Substitutions in an antibody Fv modelled against a MarR family regulator

Target, a MarR family transcriptional regulator from unclassified Hyphomicrobiales: MEISDQERGILARIGSSYSIATWWIAQDCGFGGNSAKARNALRKLERRGFTEGVAASRSGRVFWWRLTQAGRAALVGGGDAAP

Starting Fv, with heavy (H:) and light (L:) chains each numbered sequentially: VH: QVQLVQSGAEVKKPGASVKVSCKASGYTITSYFMSWVRQAPGQGLEWMGVIARNGNTHYAQKLQGRVTMTTDTSTSTAYMELRSLRSDDTAVYYCARHYGRGMDVWGQGTTVTVSS VL: DIQMTQSPSSLSASVGDRVTITCRASEDIGFFLSWYQQKPGKAPKLLIYAADTLQTGVPSRFSGSGSGTDFTLTISSLQPEDFATYYCQQNVTPPTFGQGTKLEIK

Structure prediction before any mutation:
Amino acid sequence: MEISDQERGILARIGSSYSIATWWIAQDCGFGGNSAKARNALRKLERRGFTEGVAASRSGRVFWWRLTQAGRAALVGGGDAAP
Amino acid sequence: QVQLVQSGAEVKKPGASVKVSCKASGYTITSYFMSWVRQAPGQGLEWMGVIARNGNTHYAQKLQGRVTMTTDTSTSTAYMELRSLRSDDTAVYYCARHYGRGMDVWGQGTTVTVSS
Amino acid sequence: DIQMTQSPSSLSASVGDRVTITCRASEDIGFFLSWYQQKPGKAPKLLIYAADTLQTGVPSRFSGSGSGTDFTLTISSLQPEDFATYYCQQNVTPPTFGQGTKLEIK
């Protein structure tokens, strides 16, 4: 599946972290600090199977994200070496 | 090895500005967030703000309008400038590499004393 | 802003004691909590991130637990070098620190 340069940047930021909160993605990756825009982009990637939103508590709010196996593969497929 | 080395201690008068440098080595400075944290004598840690990998900044509300954070990638150096200094800005100022989940590498601290 | 409240503000303990420090967030922060150790005159040092994960090089006597709003740092057998101030910090929104807990060794 094709991913945009912005989407690749988002996956790379998640992949270089253990897990990362939406607020941090919003400060990076071209969102200008707008958490709603960052969340929307992350949800699109989630629907495509590249990211997973992790609920922080029983509130159901998603505060952070990690890569799926497909998301990690999409990064490596565009890069030099596999893990 | 990853290091952050800060500029030396400063003594300033109220109303002046201070600019603290933080030189990164052992990694590419634009690969991480850089946070600045200060600590007044005998007090706890206070987060001042962050500069993102792309240069975007977010400052603590109480410091808005008085602080500027920048990076110079050619020298691998981050800067924090605090303007219109007051006596309660007397503190040790730290830079810290921030990975979104924690501040894993810290500079040694820069003491700034604001006195009349 | 999410406020972080630590308890106690200070405590004294003997070498070999089990020590517990708590941290409470004003809102649900999931497991995005870090613990730092600061010795006098030194920069803080990251001990634990993601509530329970030890940073590389941190002794196994340190452990963290909790999620949501209530978090605990435990030192299972206190050592002389553990004299320090400990801070919790949330990492979900603009970071905020707890006020600190000063640990004194008797």

All structures and effects on binding described here are computed predictions, not laboratory measurements.

Round 1. After H:p.Phe33Glu, the binder is predicted to lose affinity relative to the starting design. In CDR-H1, H:Phe33 rests against target Trp24 and Asp28 (target residues carry no prefix). The variant has no reliable pose, plausibly because glutamate removes aromatic packing and brings a negative charge near Asp28. The starting Fv remains the working design.

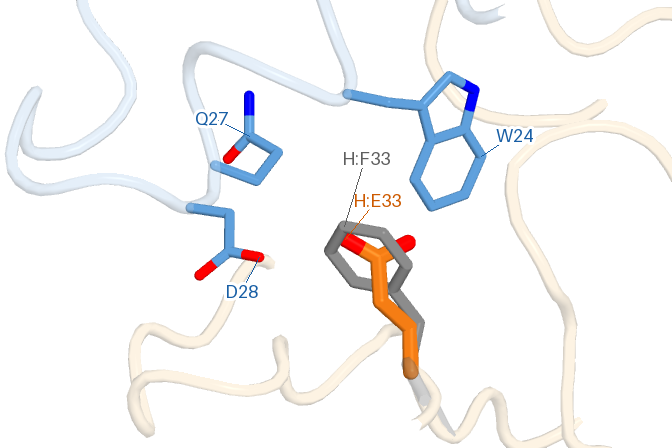
H:p.Phe33Glu laid onto the earlier pose, with the old side chain gray, the new one orange and target Trp24, Gln27 and Asp28 blue. Throughout, dashed lines are the polar contacts of just the one model drawn; the discussion ignores those that don't recur across predictions.

Round 2. According to the structural model, H:p.His98Phe + L:p.Gly30Ile greatly decreases binding. H:His98 in CDR-H3 lies against Trp24, while L:Gly30 in CDR-L1 only grazes Ala56 and Trp64. Either site may lack room for a larger hydrophobic residue, but the variant cannot be placed with confidence and the two effects are not separable.

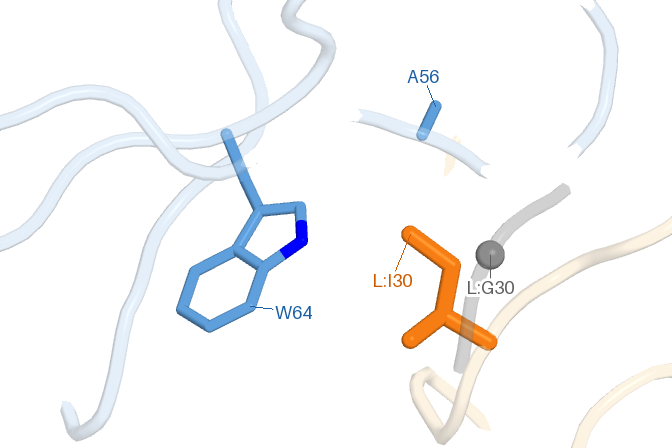
L:p.Gly30Ile beside target Ala56 and Trp64.

Round 3. What L:p.Phe32Trp produces is weaker predicted binding. This CDR-L1 phenylalanine sits among Ser19, Ile20, Ala21 and Trp64. No dependable pose emerges with tryptophan, which suggests that the site fits a phenyl ring better than the larger indole.

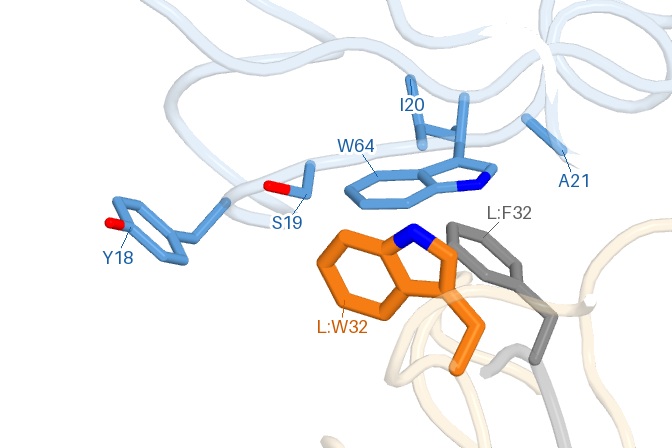
L:p.Phe32Trp with target Ser19, Ile20, Ala21 and Trp64.

Round 4. After H:p.Tyr99Leu + L:p.Val92Ile, the binder shows a predicted gain in affinity. In CDR-H3, H:Leu99 gives up the tyrosine's hydrogen bonds to Ser16 and its packing on Ser16 and Ser17, but keeps the backbone hydrogen bond to Ser17. In CDR-L3, L:Ile92 meets Ala21 and Val62, where valine met Phe63. Elsewhere, L:Phe31 gains Ser19 and H:Gly100 loses its backbone bond to Trp24. Better nonpolar fit may outweigh the lost bonds, though neither substitution can be credited alone. Both enter the working design.

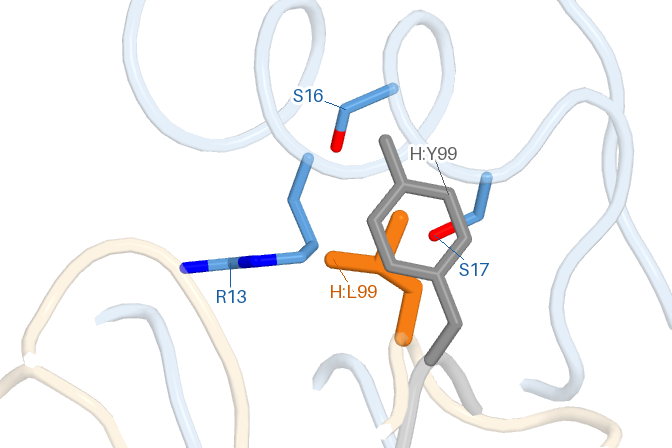
H:p.Tyr99Leu with target Arg13, Ser16 and Ser17.

Round 5. In the model, H:p.Phe33Leu + H:p.Gly100Phe + L:p.Ile92Tyr decreases binding. H:Leu33 keeps Trp24 but loses Asp28. H:Phe100 in CDR-H3 reaches Ser17 and Ile20, where glycine only brushed Trp24, and L:Tyr92 retains Ala21 and Val62. CDR-L1 gains contacts, but H:Val50 leaves Trp24, and the hydrogen bonds from H:Asn54 to Asp28 and H:Leu99 to Ser17 disappear. These heavy-chain losses may outweigh the gains, and the set is dropped.

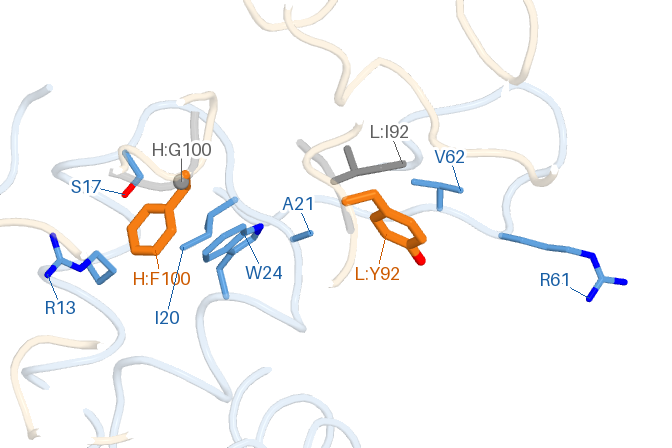
L:p.Ile92Tyr and H:p.Gly100Phe with target Ser17, Ile20, Ala21, Trp24 and Val62.

Round 6. What L:p.Asp28Gln + L:p.Pro94Gln + L:p.Pro95Val yields is tighter predicted binding. In CDR-L1, L:Asp28 lay against Ala56 and Ser57, whereas glutamine scarcely reaches Ala56. In CDR-L3, L:Gln94 and L:Val95 keep the prolines' contacts with Trp23 and Trp24, respectively, and L:Thr93 newly meets Trp23. Removing adjacent prolines may let the loop settle against the tryptophans, although no substitution is tested alone. All three are carried forward.

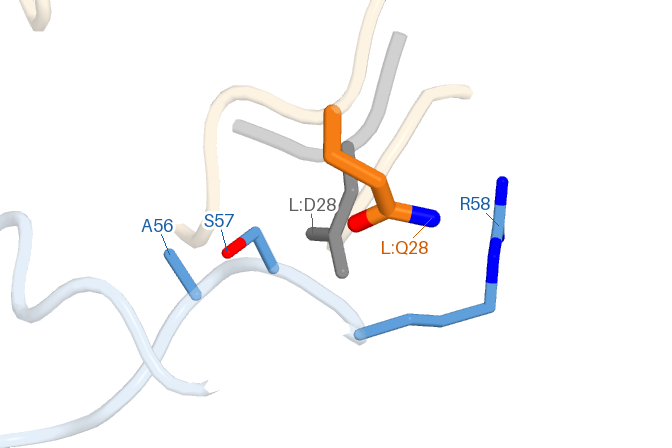
L:p.Asp28Gln with target Ala56, Ser57 and Arg58.

Round 7. After L:p.Phe31Arg, affinity is predicted to fall below that of the working design. The CDR-L1 phenylalanine leans on Trp64, while arginine finds no stable partner. A flexible, charged side chain appears to be a poor replacement for this aromatic contact.

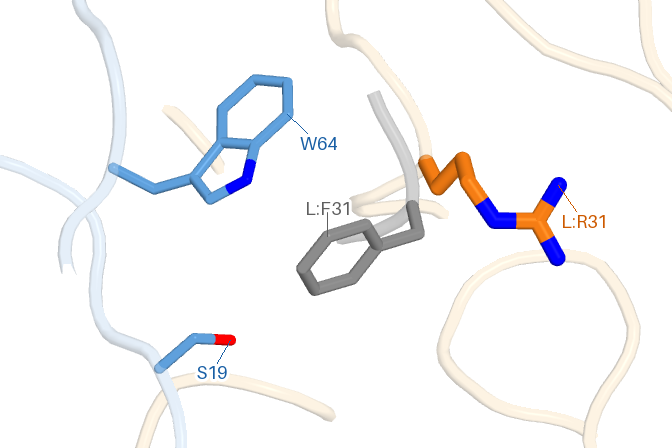
L:p.Phe31Arg beside target Ser19 and Trp64.

Round 8. According to the model, H:p.Val50Thr + H:p.Leu99Tyr sharply decreases binding. H:Val50 in CDR-H2 touches Trp24, and H:Leu99 packs and hydrogen-bonds with Ser17; the variant's placement is uncertain. Threonine would add a hydroxyl to a nonpolar contact, and tyrosine reverses part of round 4, so either could contribute.

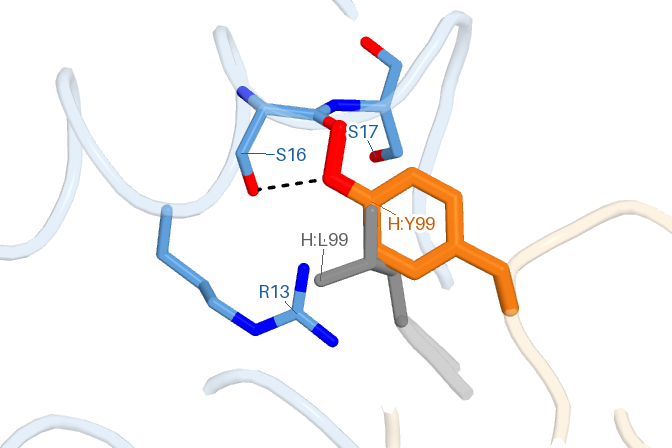
H:p.Leu99Tyr with target Arg13, Ser16 and Ser17.

Round 9. What H:p.Asn54Leu + H:p.Gly100Ala + L:p.Phe31Tyr produces is much weaker modelled binding. In CDR-H2, H:Leu54 trades the asparagine's packing on Asp28, and its hydrogen bond to that residue's backbone, for contact with Cys29. H:Ala100 reaches Ile20, L:Tyr31 keeps Trp64 while bonding to Ser19, and L:Gln28 gains Ser57. However, H:Leu99 and H:Arg101 both lose hydrogen bonds to Ser17. The loss of heavy-chain polar anchors may explain the result, without singling out one substitution.

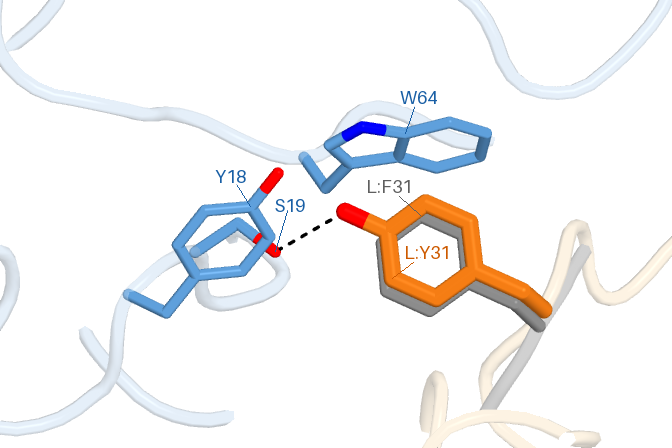
L:p.Phe31Tyr with target Tyr18, Ser19 and Trp64.

Round 10. After H:p.Val50Leu, the binder is expected to lose affinity. Leucine adds Trp23 to the valine's Trp24 contact, and H:Phe33 gains Gln27. Yet H:Ala52 and H:Arg53 no longer pack against Asp28, and H:Leu99 loses its bond to Ser17. The longer side chain seems to make its extra contact by displacing neighbouring ones.

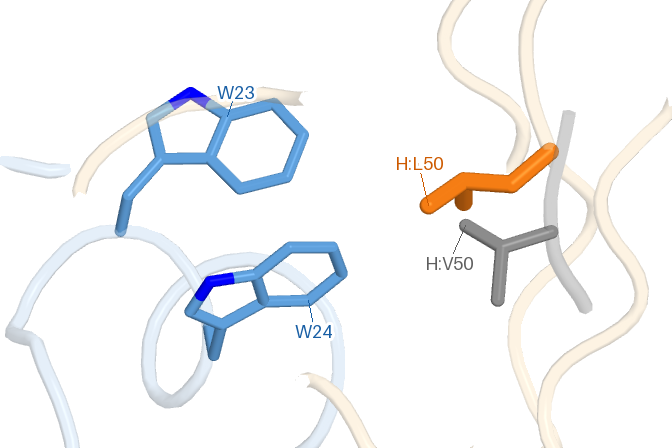
H:p.Val50Leu beside target Trp23 and Trp24.

Round 11. The model indicates that H:p.Leu99Thr + L:p.Phe32Tyr + L:p.Ile92Val greatly decreases binding. In the working design, H:Leu99 engages Ser17, L:Phe32 meets Ile20, Ala21 and Trp64, and L:Ile92 now lies against Phe63 and Trp64. Making these side chains smaller or more polar may erode packing across three loops, but there is no trustworthy pose to confirm this.

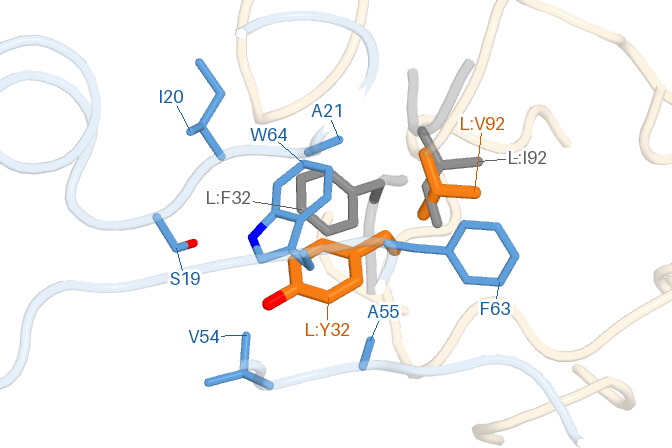
L:p.Phe32Tyr and L:p.Ile92Val with target Ile20, Ala21, Phe63 and Trp64.

Round 12. What L:p.Ile92Val + L:p.Thr93Leu gives is weaker computed binding. L:Val92 touches Val62 in place of Phe63 and Trp64, L:Leu93 keeps the threonine's contact with Trp23, and L:Gln28 gains Ala56 and Ser57. The shorter valine may bury less nonpolar surface, though its effect is not separated from its neighbour's.

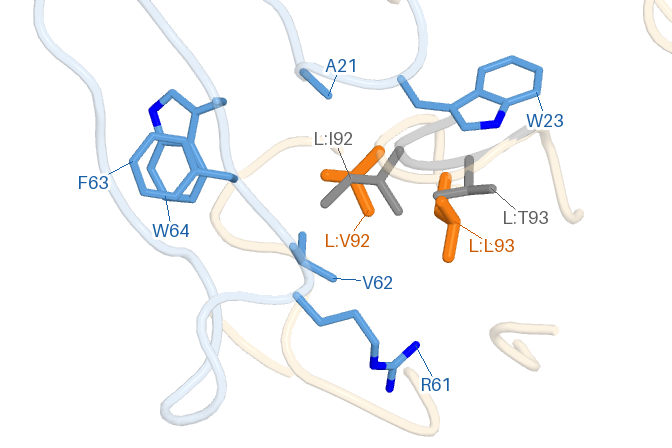
L:p.Ile92Val and L:p.Thr93Leu with target Trp23, Val62, Phe63 and Trp64.

Round 13. After H:p.Val50Tyr + L:p.Asn91Met, the binder shows a large predicted loss in affinity. Both original residues engage Trp24, H:Val50 by packing and L:Asn91, in CDR-L3, through a backbone hydrogen bond. The variant finds no convincing pose. Crowding by tyrosine would agree with round 10, but methionine may also contribute.

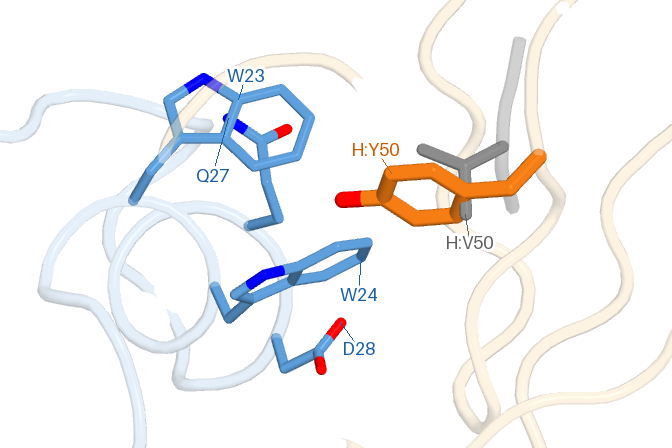
H:p.Val50Tyr with target Trp23, Trp24, Gln27 and Asp28.

Round 14. According to the structural model, L:p.Phe32Tyr decreases binding. Tyrosine keeps Ile20 and Trp64, loses Ala21, and adds hydrogen bonds to Ser19 and the Ile20 backbone, while L:Gln28 gains Ser57. These contacts do not readily explain the result. The new bonds may fail to repay the cost of stripping water from the hydroxyl, or, as round 3 suggests, the site may resist anything larger than phenylalanine.

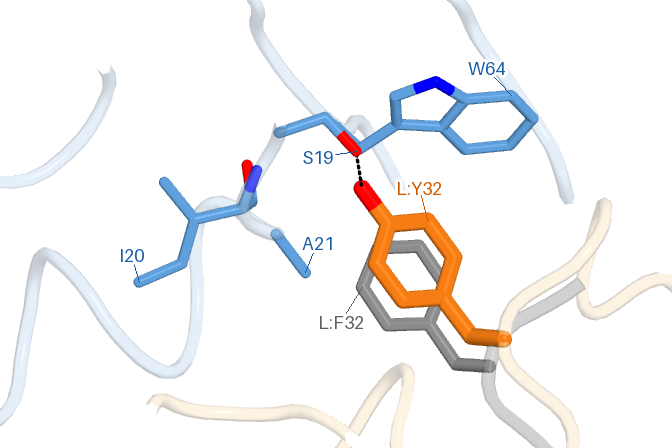
L:p.Phe32Tyr with target Ser19, Ile20, Ala21 and Trp64.

Round 15. What H:p.His58Tyr + L:p.Ile92Val + L:p.Gln94Pro produces is far weaker predicted binding. H:Tyr58 in CDR-H2 and L:Pro94 both preserve contact with Trp23, but L:Val92 leaves Phe63 and Trp64 and merely skims Ala21 and Trp23. L:Phe32 also loses Ala21, and L:Thr93 loses Trp23. The two reversions may undo the fit of CDR-L3, although a cost from the tyrosine cannot be excluded.

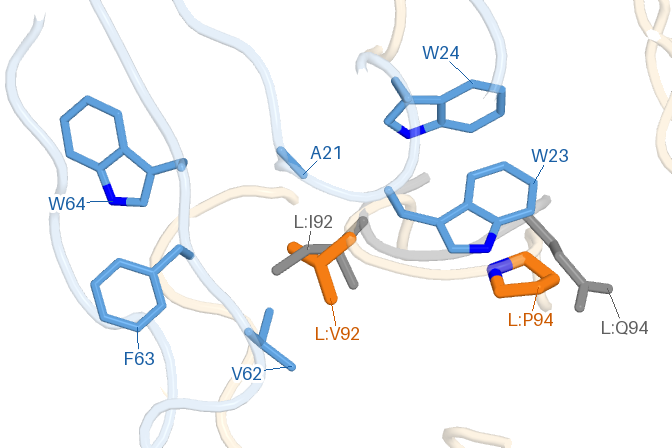
L:p.Ile92Val and L:p.Gln94Pro with target Ala21, Trp23, Phe63 and Trp64.

Round 16. After L:p.Asn91Ile, the binder is predicted to gain affinity over the working design, unchanged since round 6. Isoleucine keeps the backbone hydrogen bond to Trp24 and adds packing against that residue. L:Gln28 gains Ser57, while H:Ala52 loses Asp28 and L:Phe32 loses Ala21. The benefit probably comes from replacing a polar amide with a branched hydrocarbon beside the indole. The substitution is kept.

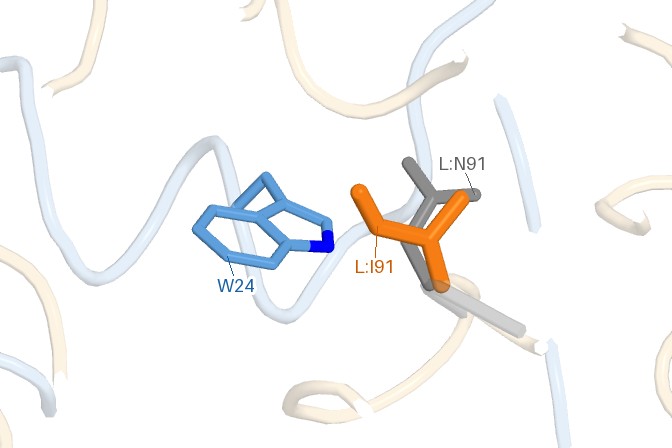
L:p.Asn91Ile beside target Trp24.

Round 17. In the model, H:p.Asn54Trp + L:p.Gln94Phe strongly decreases binding. H:Asn54 now only brushes the stretch from Gln27 to Gly30, and L:Gln94 rests on Trp23. Bulky aromatic rings may not fit at one or both sites, but without a reliable pose the cause stays unresolved. The pair is dropped.

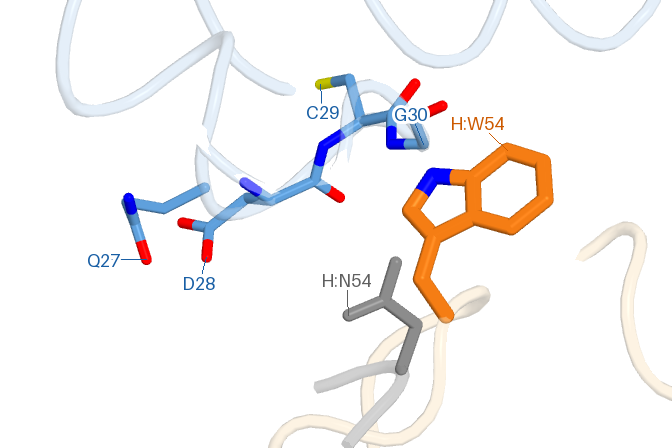
H:p.Asn54Trp with target Gln27, Asp28, Cys29 and Gly30.

The best design overall is that of round 16, which is predicted to bind far better than the start and has a confidently modelled interface. It carries H:p.Tyr99Leu + L:p.Asp28Gln + L:p.Asn91Ile + L:p.Val92Ile + L:p.Pro94Gln + L:p.Pro95Val.

Final Fv: VH: QVQLVQSGAEVKKPGASVKVSCKASGYTITSYFMSWVRQAPGQGLEWMGVIARNGNTHYAQKLQGRVTMTTDTSTSTAYMELRSLRSDDTAVYYCARHLGRGMDVWGQGTTVTVSS VL: DIQMTQSPSSLSASVGDRVTITCRASEQIGFFLSWYQQKPGKAPKLLIYAADTLQTGVPSRFSGSGSGTDFTLTISSLQPEDFATYYCQQIITQVTFGQGTKLEIK

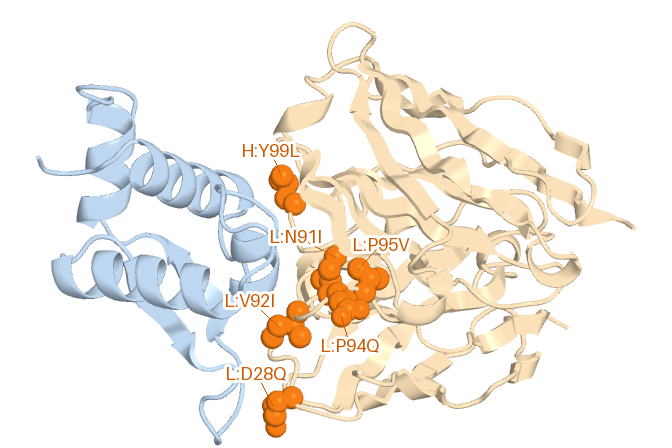
The whole final complex, with the target pale blue, the binder pale orange and side chains that differ from the start as orange spheres.

The predictions favor a binder that surrounds the target's tryptophans with closely fitted, mostly nonpolar side chains. Trp24 is central, met by the rings of H:Phe33 and H:His98 and by the branched H:Val50, L:Ile91 and L:Val95; only L:Ile91 has a benefit shown by a single substitution. Trp23 is covered by H:His58, L:Thr93 and L:Gln94, with the favored CDR-L3 lacking prolines at positions 94 and 95. Around Ser19, Ile20 and Trp64, phenylalanine is preferred at L:31 and L:32, and L:Ile92 meets the nearby Val62. Polar anchors complete the modelled interface: H:Arg53 forms a salt bridge with Asp28 despite the like charge of Arg13 close by, and hydrogen bonds join H:Ser31 to Arg13, H:Asn56 to Gln27, and H:Leu99 and H:Arg101 to Ser17.

The predictions disfavor charged replacements for H:Phe33 or L:Phe31, larger rings at L:32, and more bulk than valine at H:50. They also argue against adding contacts at the expense of the anchors on Ser17 and Asp28.